The target is a plasmid stabilization protein from Nocardiopsis.

Target sequence: MKRSITLDPRVREQLRALTPLVRVRAGDALLELAAADDPDELAIGHPEYPDDPYIRQLRGLGFVMTVLFYDHRVVALTVHTDG

Starting nanobody, numbered sequentially rather than by an antibody scheme: QVQLQESGGGLVQPGGSLRLSCAASGDISSIFAVGWYRQSPGKQRELVATISTNGRTIHVYSVKGRFTISRENAKNAWYLQMNSLKPEDTGVYYCHALDLLEPDSWGQGTQVTVSS

Modelled complex:
Amino acid sequence: MKRSITLDPRVREQLRALTPLVRVRAGDALLELAAADDPDELAIGHPEYPDDPYIRQLRGLGFVMTVLFYDHRVVALTVHTDG
Amino acid sequence: QVQLQESGGGLVQPGGSLRLSCAASGDISSIFAVGWYRQSPGKQRELVATISTNGRTIHVYSVKGRFTISRENAKNAWYLQMNSLKPEDTGVYYCHALDLLEPDSWGQGTQVTVSS
């Protein structure tokens, strides 16, 4: 893994509200993003903040997550169901 | 909360090998991933390797091919096998448990010194 992962306390509360299966999927997606050489394949620029170089949207089956993406760290800010 | 204890550090010559162990106590059912970090004198703590509960392993580029992270089946233990050790691998190695619901846990560290 090239980057450490930090979970904001609010995102932990949101993860608790997900089903166990979706929660694990969100965790796996974070690990994959943290290890990625090219994050653009996994996390797009956030639609609400298109000019921000750090805020990205990470999507998977059953969830949408907002992250801050840095050279050495990924910070999970929010996670919600995609329904 | 999970409590982590590292062991297996020591003094070793360049080219040598060490196997670090991380033993967990407490409720490990919510641990999502375990990682090894190292801190060299005067530097920030850096990630070395991570293994998830589904067995996915990730190693940083500088240790890829030399270090292997693993988990002992049916035990609360994770390992870092370190081969072909170099002086730049010297540092304190910390075990870290990522929990998706509870705050992260850190061990107290084990010293690895690579010197002739």
């Amino acid at each position: 893994m090239k980057r450490s992962i930090t979970l904001d306390p609010r995102v932990r509360e949101q993860l608790r509200a997900l089903t166990p299966l979706v929660r694990v999927r969100a965790g796996d997606a974070l690990l994959e993003l943290a290890a990625a050489d090219d994050p653009d394949e996994l996390a797009i620029g956030h639609p609400e903040y298109p000019d921000d170089p750090y805020i990205r949207q990470l999507r998977g089956l059953g969830f949408v997550m907002t992250v801050l993406f840095y050279d050495h760290r990924v910070v999970a800010l929010t996670v919600h169901t995609d329904g | 909360q999970v409590q982590l204890q590292e062991s297996g550090g020591g003094l070793v010559q360049p080219g040598g090998s060490l196997r670090l162990s991380c033993a967990a106590s407490g409720d490990i059912s919510s641990i999502f991933a375990v990682g090894w970090y190292r801190q060299s004198p005067g530097k920030q703590r850096e990630l070395v390797a991570t293994i998830s509960t589904n067995g996915r392993t990730i190693h940083v580029y500088s240790v890829k091919g030399r270090f292997t992270i693993s988990r002992e089946n049916a035990k609360n233990a994770w390992y870092l096998q370190m081969n072909s050790l170099k002086p730049e691998d010297t540092g304190v190695y910390y075990c870290h448990a990522l929990d998706l619901l509870e705050p992260d846990s850190w061990g107290q560290g084990t010293q690895v010194t690579v010197s002739s």

Every structure and outcome here is a computer prediction, and none has been measured.

The first variant is S52D/L100I, and the call is far worse predicted binding. In the starting binder, S52 in CDR2 grazes the target's L31, while L100 in CDR3 rests against its L15, R23 and G27. The variant has no reliable pose, so neither change can be singled out. The starting design remains the reference, the one to beat.

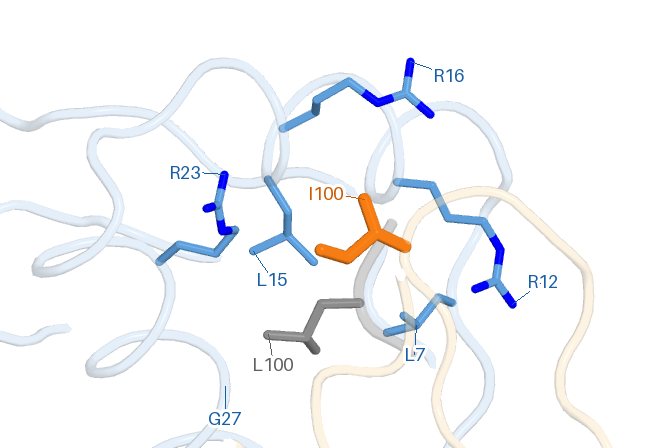
L100I near target L15, R23 and G27, with the old side chain in gray, the new in orange and the target in blue. Only one of the repeated predictions is pictured each time, with dashes for its possible hydrogen bonds; only those that persist from model to model count as bonds in the text.

Carrying R56K/L101P, the binder is predicted to bind far worse. R56 had a salt bridge to target E32, and L101 touched target L15, R16 and R23, with a backbone hydrogen bond to R16. Proline could distort that backbone, but no dependable pose emerges to test the idea.

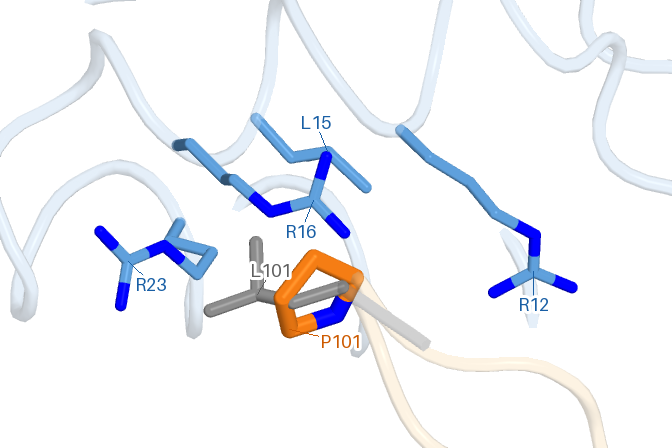
L101P beside target R12, L15, R16 and R23.

With I58Y, predicted binding is tighter. This CDR2 position leaves the target's A35 for M1 and K2, at the start of the target chain. Binder T50 gains a hydrogen bond to the M1 backbone, and binder F32 picks up target I5 and L7. The larger ring seems to bring the target's N-terminus within reach. This variant becomes the reference.

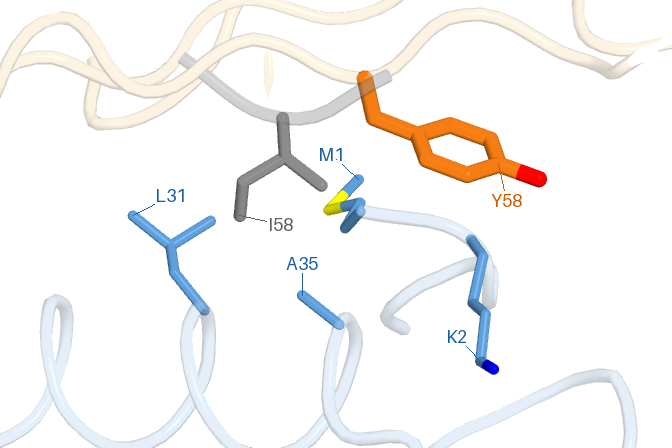
I58Y with target M1, K2, L31 and A35.

For R56W, the prediction is far worse binding. The binder trades its salt bridge with target E32 for contact with A35, and its S52 comes away from target L31. T50's hydrogen bond goes too. In this setting, tryptophan apparently offers too little to replace the charge pair.

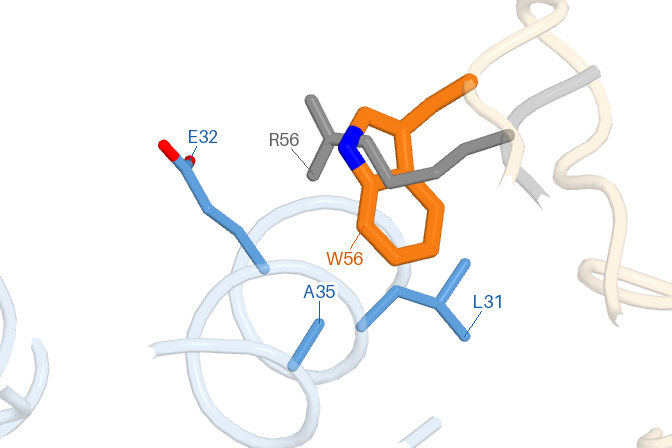
R56W alongside target L31, E32 and A35.

Carrying L101M, the binder is expected to bind far worse than the reference. Methionine keeps the contacts with target R16 and R23 but loses L15. The pose also shifts, moving binder F32 from target I5 and L7 to V24 and D28. That wider rearrangement may matter more than the local loss.

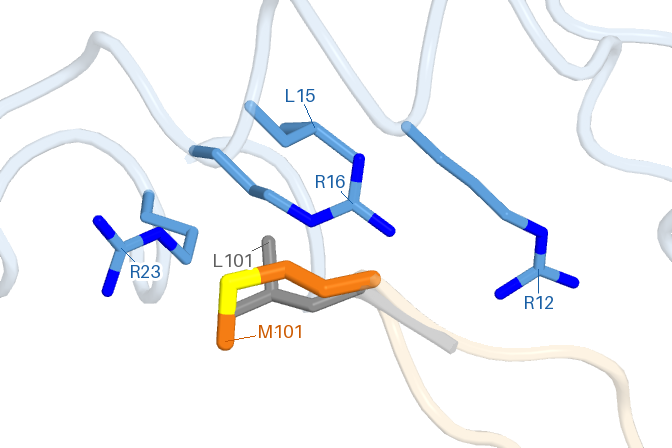
L101M among target R12, L15, R16 and R23.

As for S52Y/R56W, the binder holds the target more tightly in the model. Where serine touched only target L31, Y52 also reaches M1 and I5 and hydrogen-bonds to the I5 backbone. W56 gives up the salt bridge but lies against target M1, L31, E32 and A35, and binder T57 forms a backbone-to-backbone hydrogen bond with M1.

R56W alone was very costly, so Y52 makes the difference here, perhaps by forming a nonpolar cluster that tryptophan can join. Both changes enter the reference.

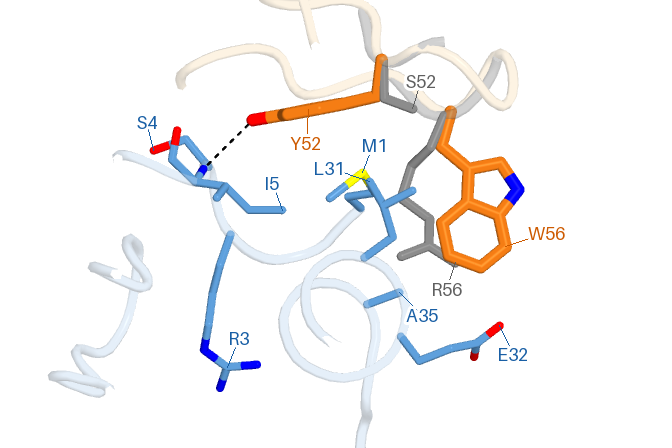
S52Y/R56W with target M1, I5, L31, E32 and A35, the old binder overlaid on the new pose.

On Y52F, the computed verdict is far worse. The ring still meets target M1, I5 and L31, but without its hydroxyl it cannot hydrogen-bond to the I5 backbone. Binder W56 also loses target E32. Since only an oxygen is removed, the result strongly suggests that this hydrogen bond anchors CDR2.

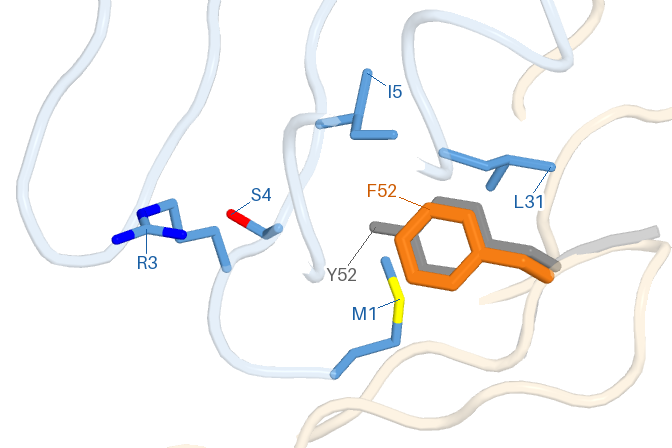
Y52F next to target M1, I5 and L31.

Carrying Y58K/L100G, the binder has far weaker predicted binding and no trustworthy pose. In the reference, Y58 lies along target K2, R3 and S4, and L100 meets target L15 and R23. Lysine would bring positive charge to a basic stretch, and glycine removes a side chain altogether. Either could be responsible.

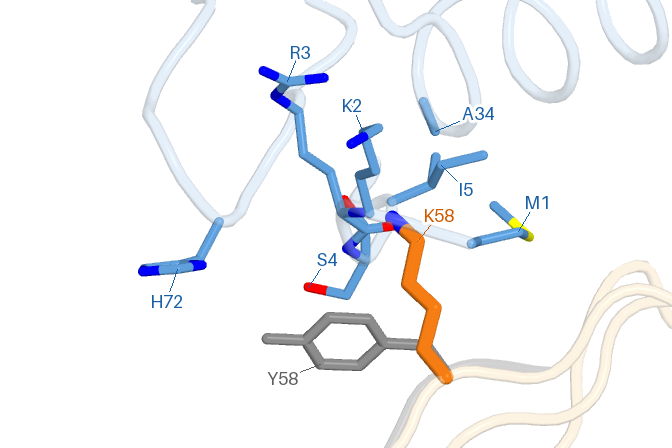
Y58K overlaid on the earlier design's pose, near target K2, R3 and S4.

With L101E/E102F, predicted binding is about the same, and the reference stays. E101 loses target L15 but keeps the backbone hydrogen bond to R16 and adds a salt bridge to R23, which may compensate. F102 makes the same backbone hydrogen bond to target R12 that glutamate did, which could explain why such a different side chain is tolerated.

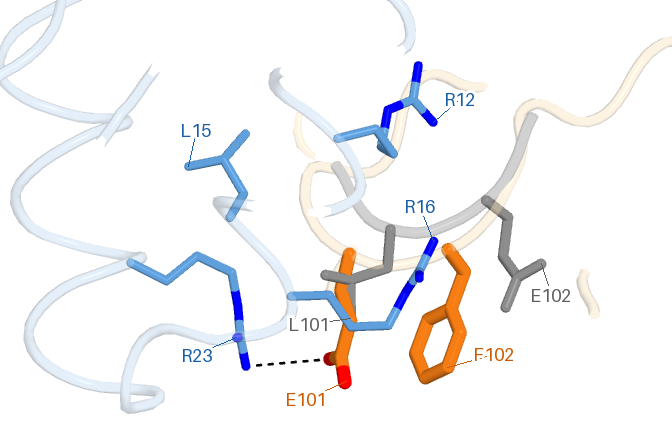
L101E/E102F with target R12, L15, R16 and R23.

For Y58Q, the call is far worse modelled binding. Glutamine only brushes target K2 and R3, where tyrosine lay against both of them and S4. Binder T57 loses its backbone bond to target M1, and a salt bridge gained between binder E102 and target R16 does not make up the difference. The broad ring probably helps hold the N-terminus in place.

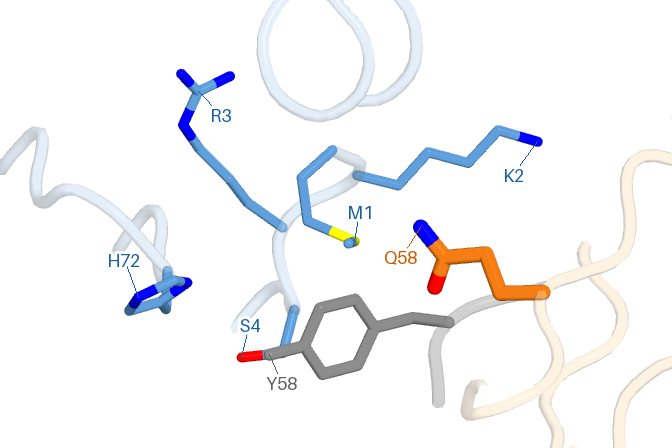
Y58Q beside target M1, K2, R3 and S4.

Carrying Y58N/L100G, the binder is predicted to fare far worse. The changes remove both the ring that met target K2, R3 and S4 and the leucine that met target L15 and R23. Lost packing is a plausible cause, although the variant cannot be placed on the target with any certainty.

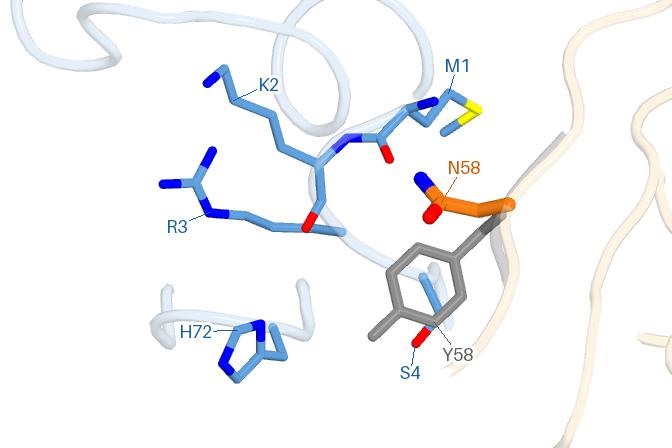
Y58N overlaid on the earlier design's pose, with target M1 through S4.

With L98I/L100M, the binder is expected to grip more tightly. I98 touches target L7 and M100 touches target L15 and R23, just as the leucines did, while binder L101 loses L15. The contacts do not explain the gain, and neither change is tested alone. Both carry forward into the reference.

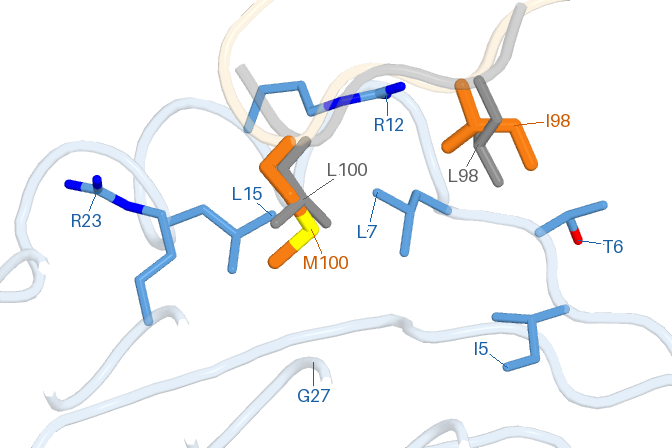
L98I/L100M near target L7, L15 and R23.

On N54H/Y58R, the prediction is far worse binding. H54 keeps asparagine's contact with target L31 and adds packing and a hydrogen bond with D28. R58 retains target M1 and R3 but loses K2 and S4. Swapping the ring for a positive charge beside basic residues is the likelier culprit, though the two changes are not separated.

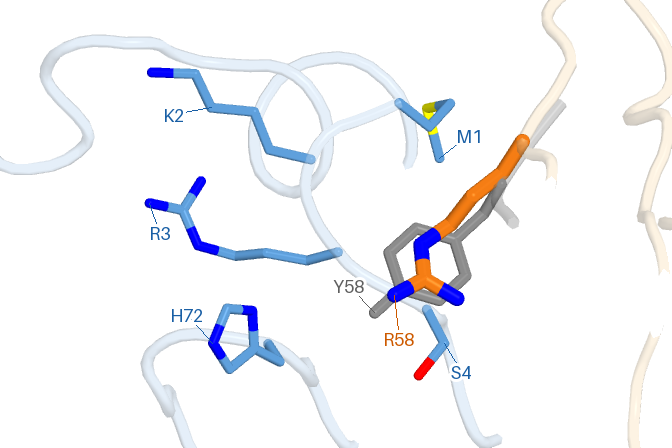
Y58R alongside target M1, K2, R3 and S4.

Carrying F32V/Y52I, the binder does far worse in the model and finds no convincing pose. F32 in CDR1 had covered target I5, G27 and L31, sharing I5 and L31 with binder Y52. Smaller, branched side chains probably leave this nonpolar patch underfilled, and isoleucine cannot supply tyrosine's hydrogen bond.

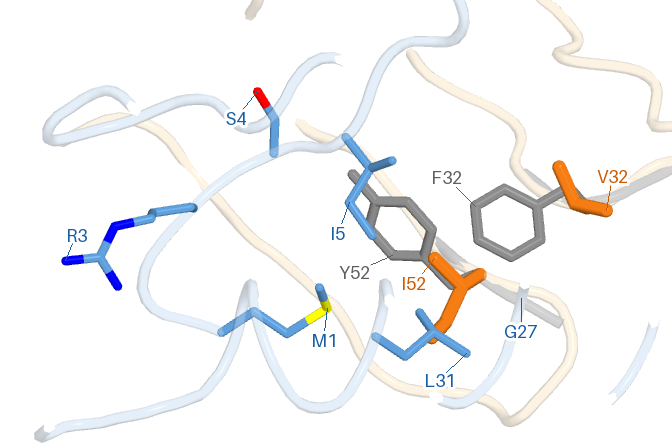
F32V/Y52I overlaid on the earlier design's pose, near target M1, I5, G27 and L31.

As for D99G, predicted binding is looser. The backbone hydrogen bond to target R12 survives, and binder L101 regains target L15, so the contacts offer no clear cause. Glycine may make CDR3 more flexible and harder to hold in its binding shape.

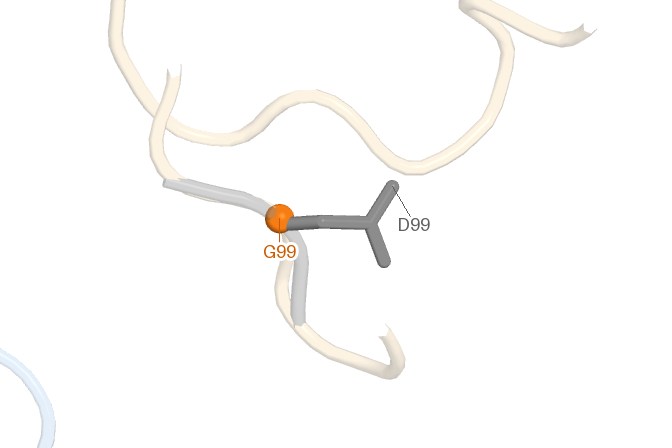
D99G, with no target residue close enough to be drawn.

For W56V/T57Y, the computed call is worse. Tryptophan spanned target M1, L31 and A35, whereas valine reaches only M1. Y57 preserves threonine's backbone bond to that methionine. This points toward lost contact with the target's helix as the cost, without ruling out an effect from position 57.

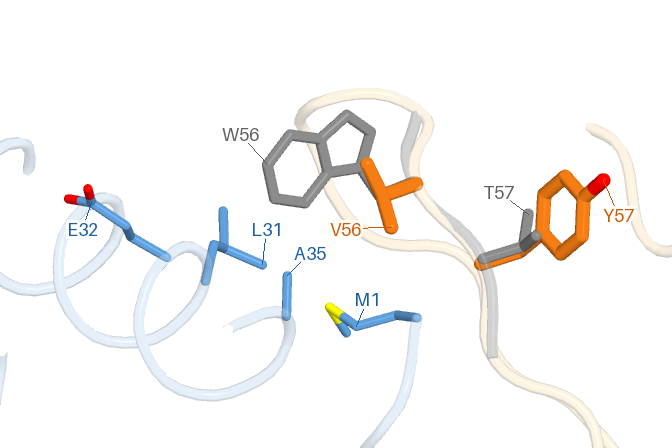
W56V/T57Y with target M1, L31, E32 and A35.

Carrying Y58I/M100L, which restores two starting residues, the binder is predicted to bind far worse. L100 meets target L15 and R23 as methionine did, but I58 keeps only target K2 and R3, losing M1 and S4. Binder Y52, W56 and T57 all lose M1 as well, suggesting that Y58 supports its neighbors' contacts along with its own.

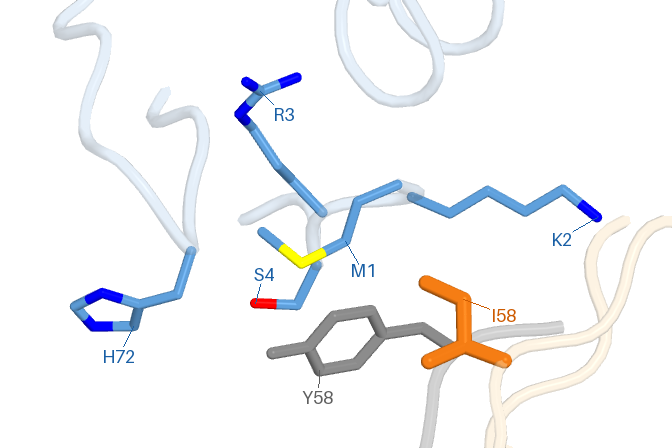
Y58I next to target M1, K2, R3 and S4.

The best design overall is S52Y/R56W/I58Y/L98I/L100M. It is predicted to bind far better than the starting nanobody, and its interface is modelled with confidence.

Final sequence: QVQLQESGGGLVQPGGSLRLSCAASGDISSIFAVGWYRQSPGKQRELVATIYTNGWTYHVYSVKGRFTISRENAKNAWYLQMNSLKPEDTGVYYCHAIDMLEPDSWGQGTQVTVSS

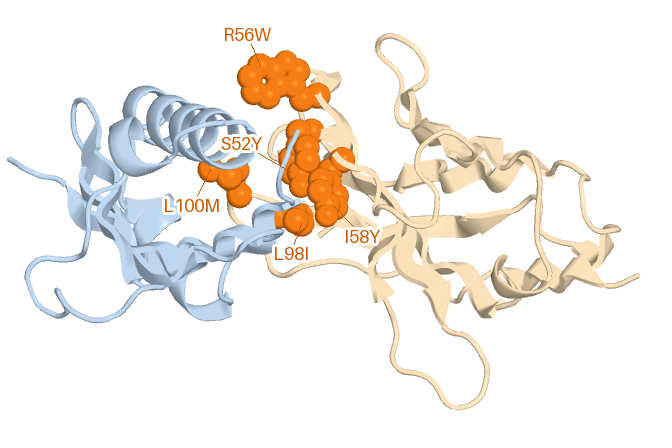
The whole final complex, with the target in pale blue, the binder in pale orange and side chains that differ from the start as orange spheres.

Above all, the predictions favor an aromatic CDR2 that holds the target's N-terminus and the helix around L31. Binder position 52 wants tyrosine, whose hydroxyl reaches the target's I5 backbone, and even phenylalanine falls far short. Position 58 also wants tyrosine, lying along target M1 through S4. Tryptophan suits 56 when Y52 is present, and 57 contributes through its backbone. In CDR1, F32 adds another ring against target I5 and L31.

In CDR3, the predictions favor isoleucine at 98 together with methionine at 100, nonpolar side chains facing target L7, L15 and R23. The backbones of binder residues 99, 101 and 102 hydrogen-bond to target R12 and R16, and binder D104 forms a salt bridge with R12. There is some freedom at 101 and 102, where glutamate and phenylalanine are tolerated as a pair, although methionine at 101 is not.

The predictions argue against shrinking the aromatic residues, placing positive charge at 58, or putting glycine or proline into the contacting stretch of CDR3, though several of those warnings rest on paired changes. They also favor judging neighboring positions together, since the tryptophan at 56 that does badly beside S52 belongs to the best design beside Y52.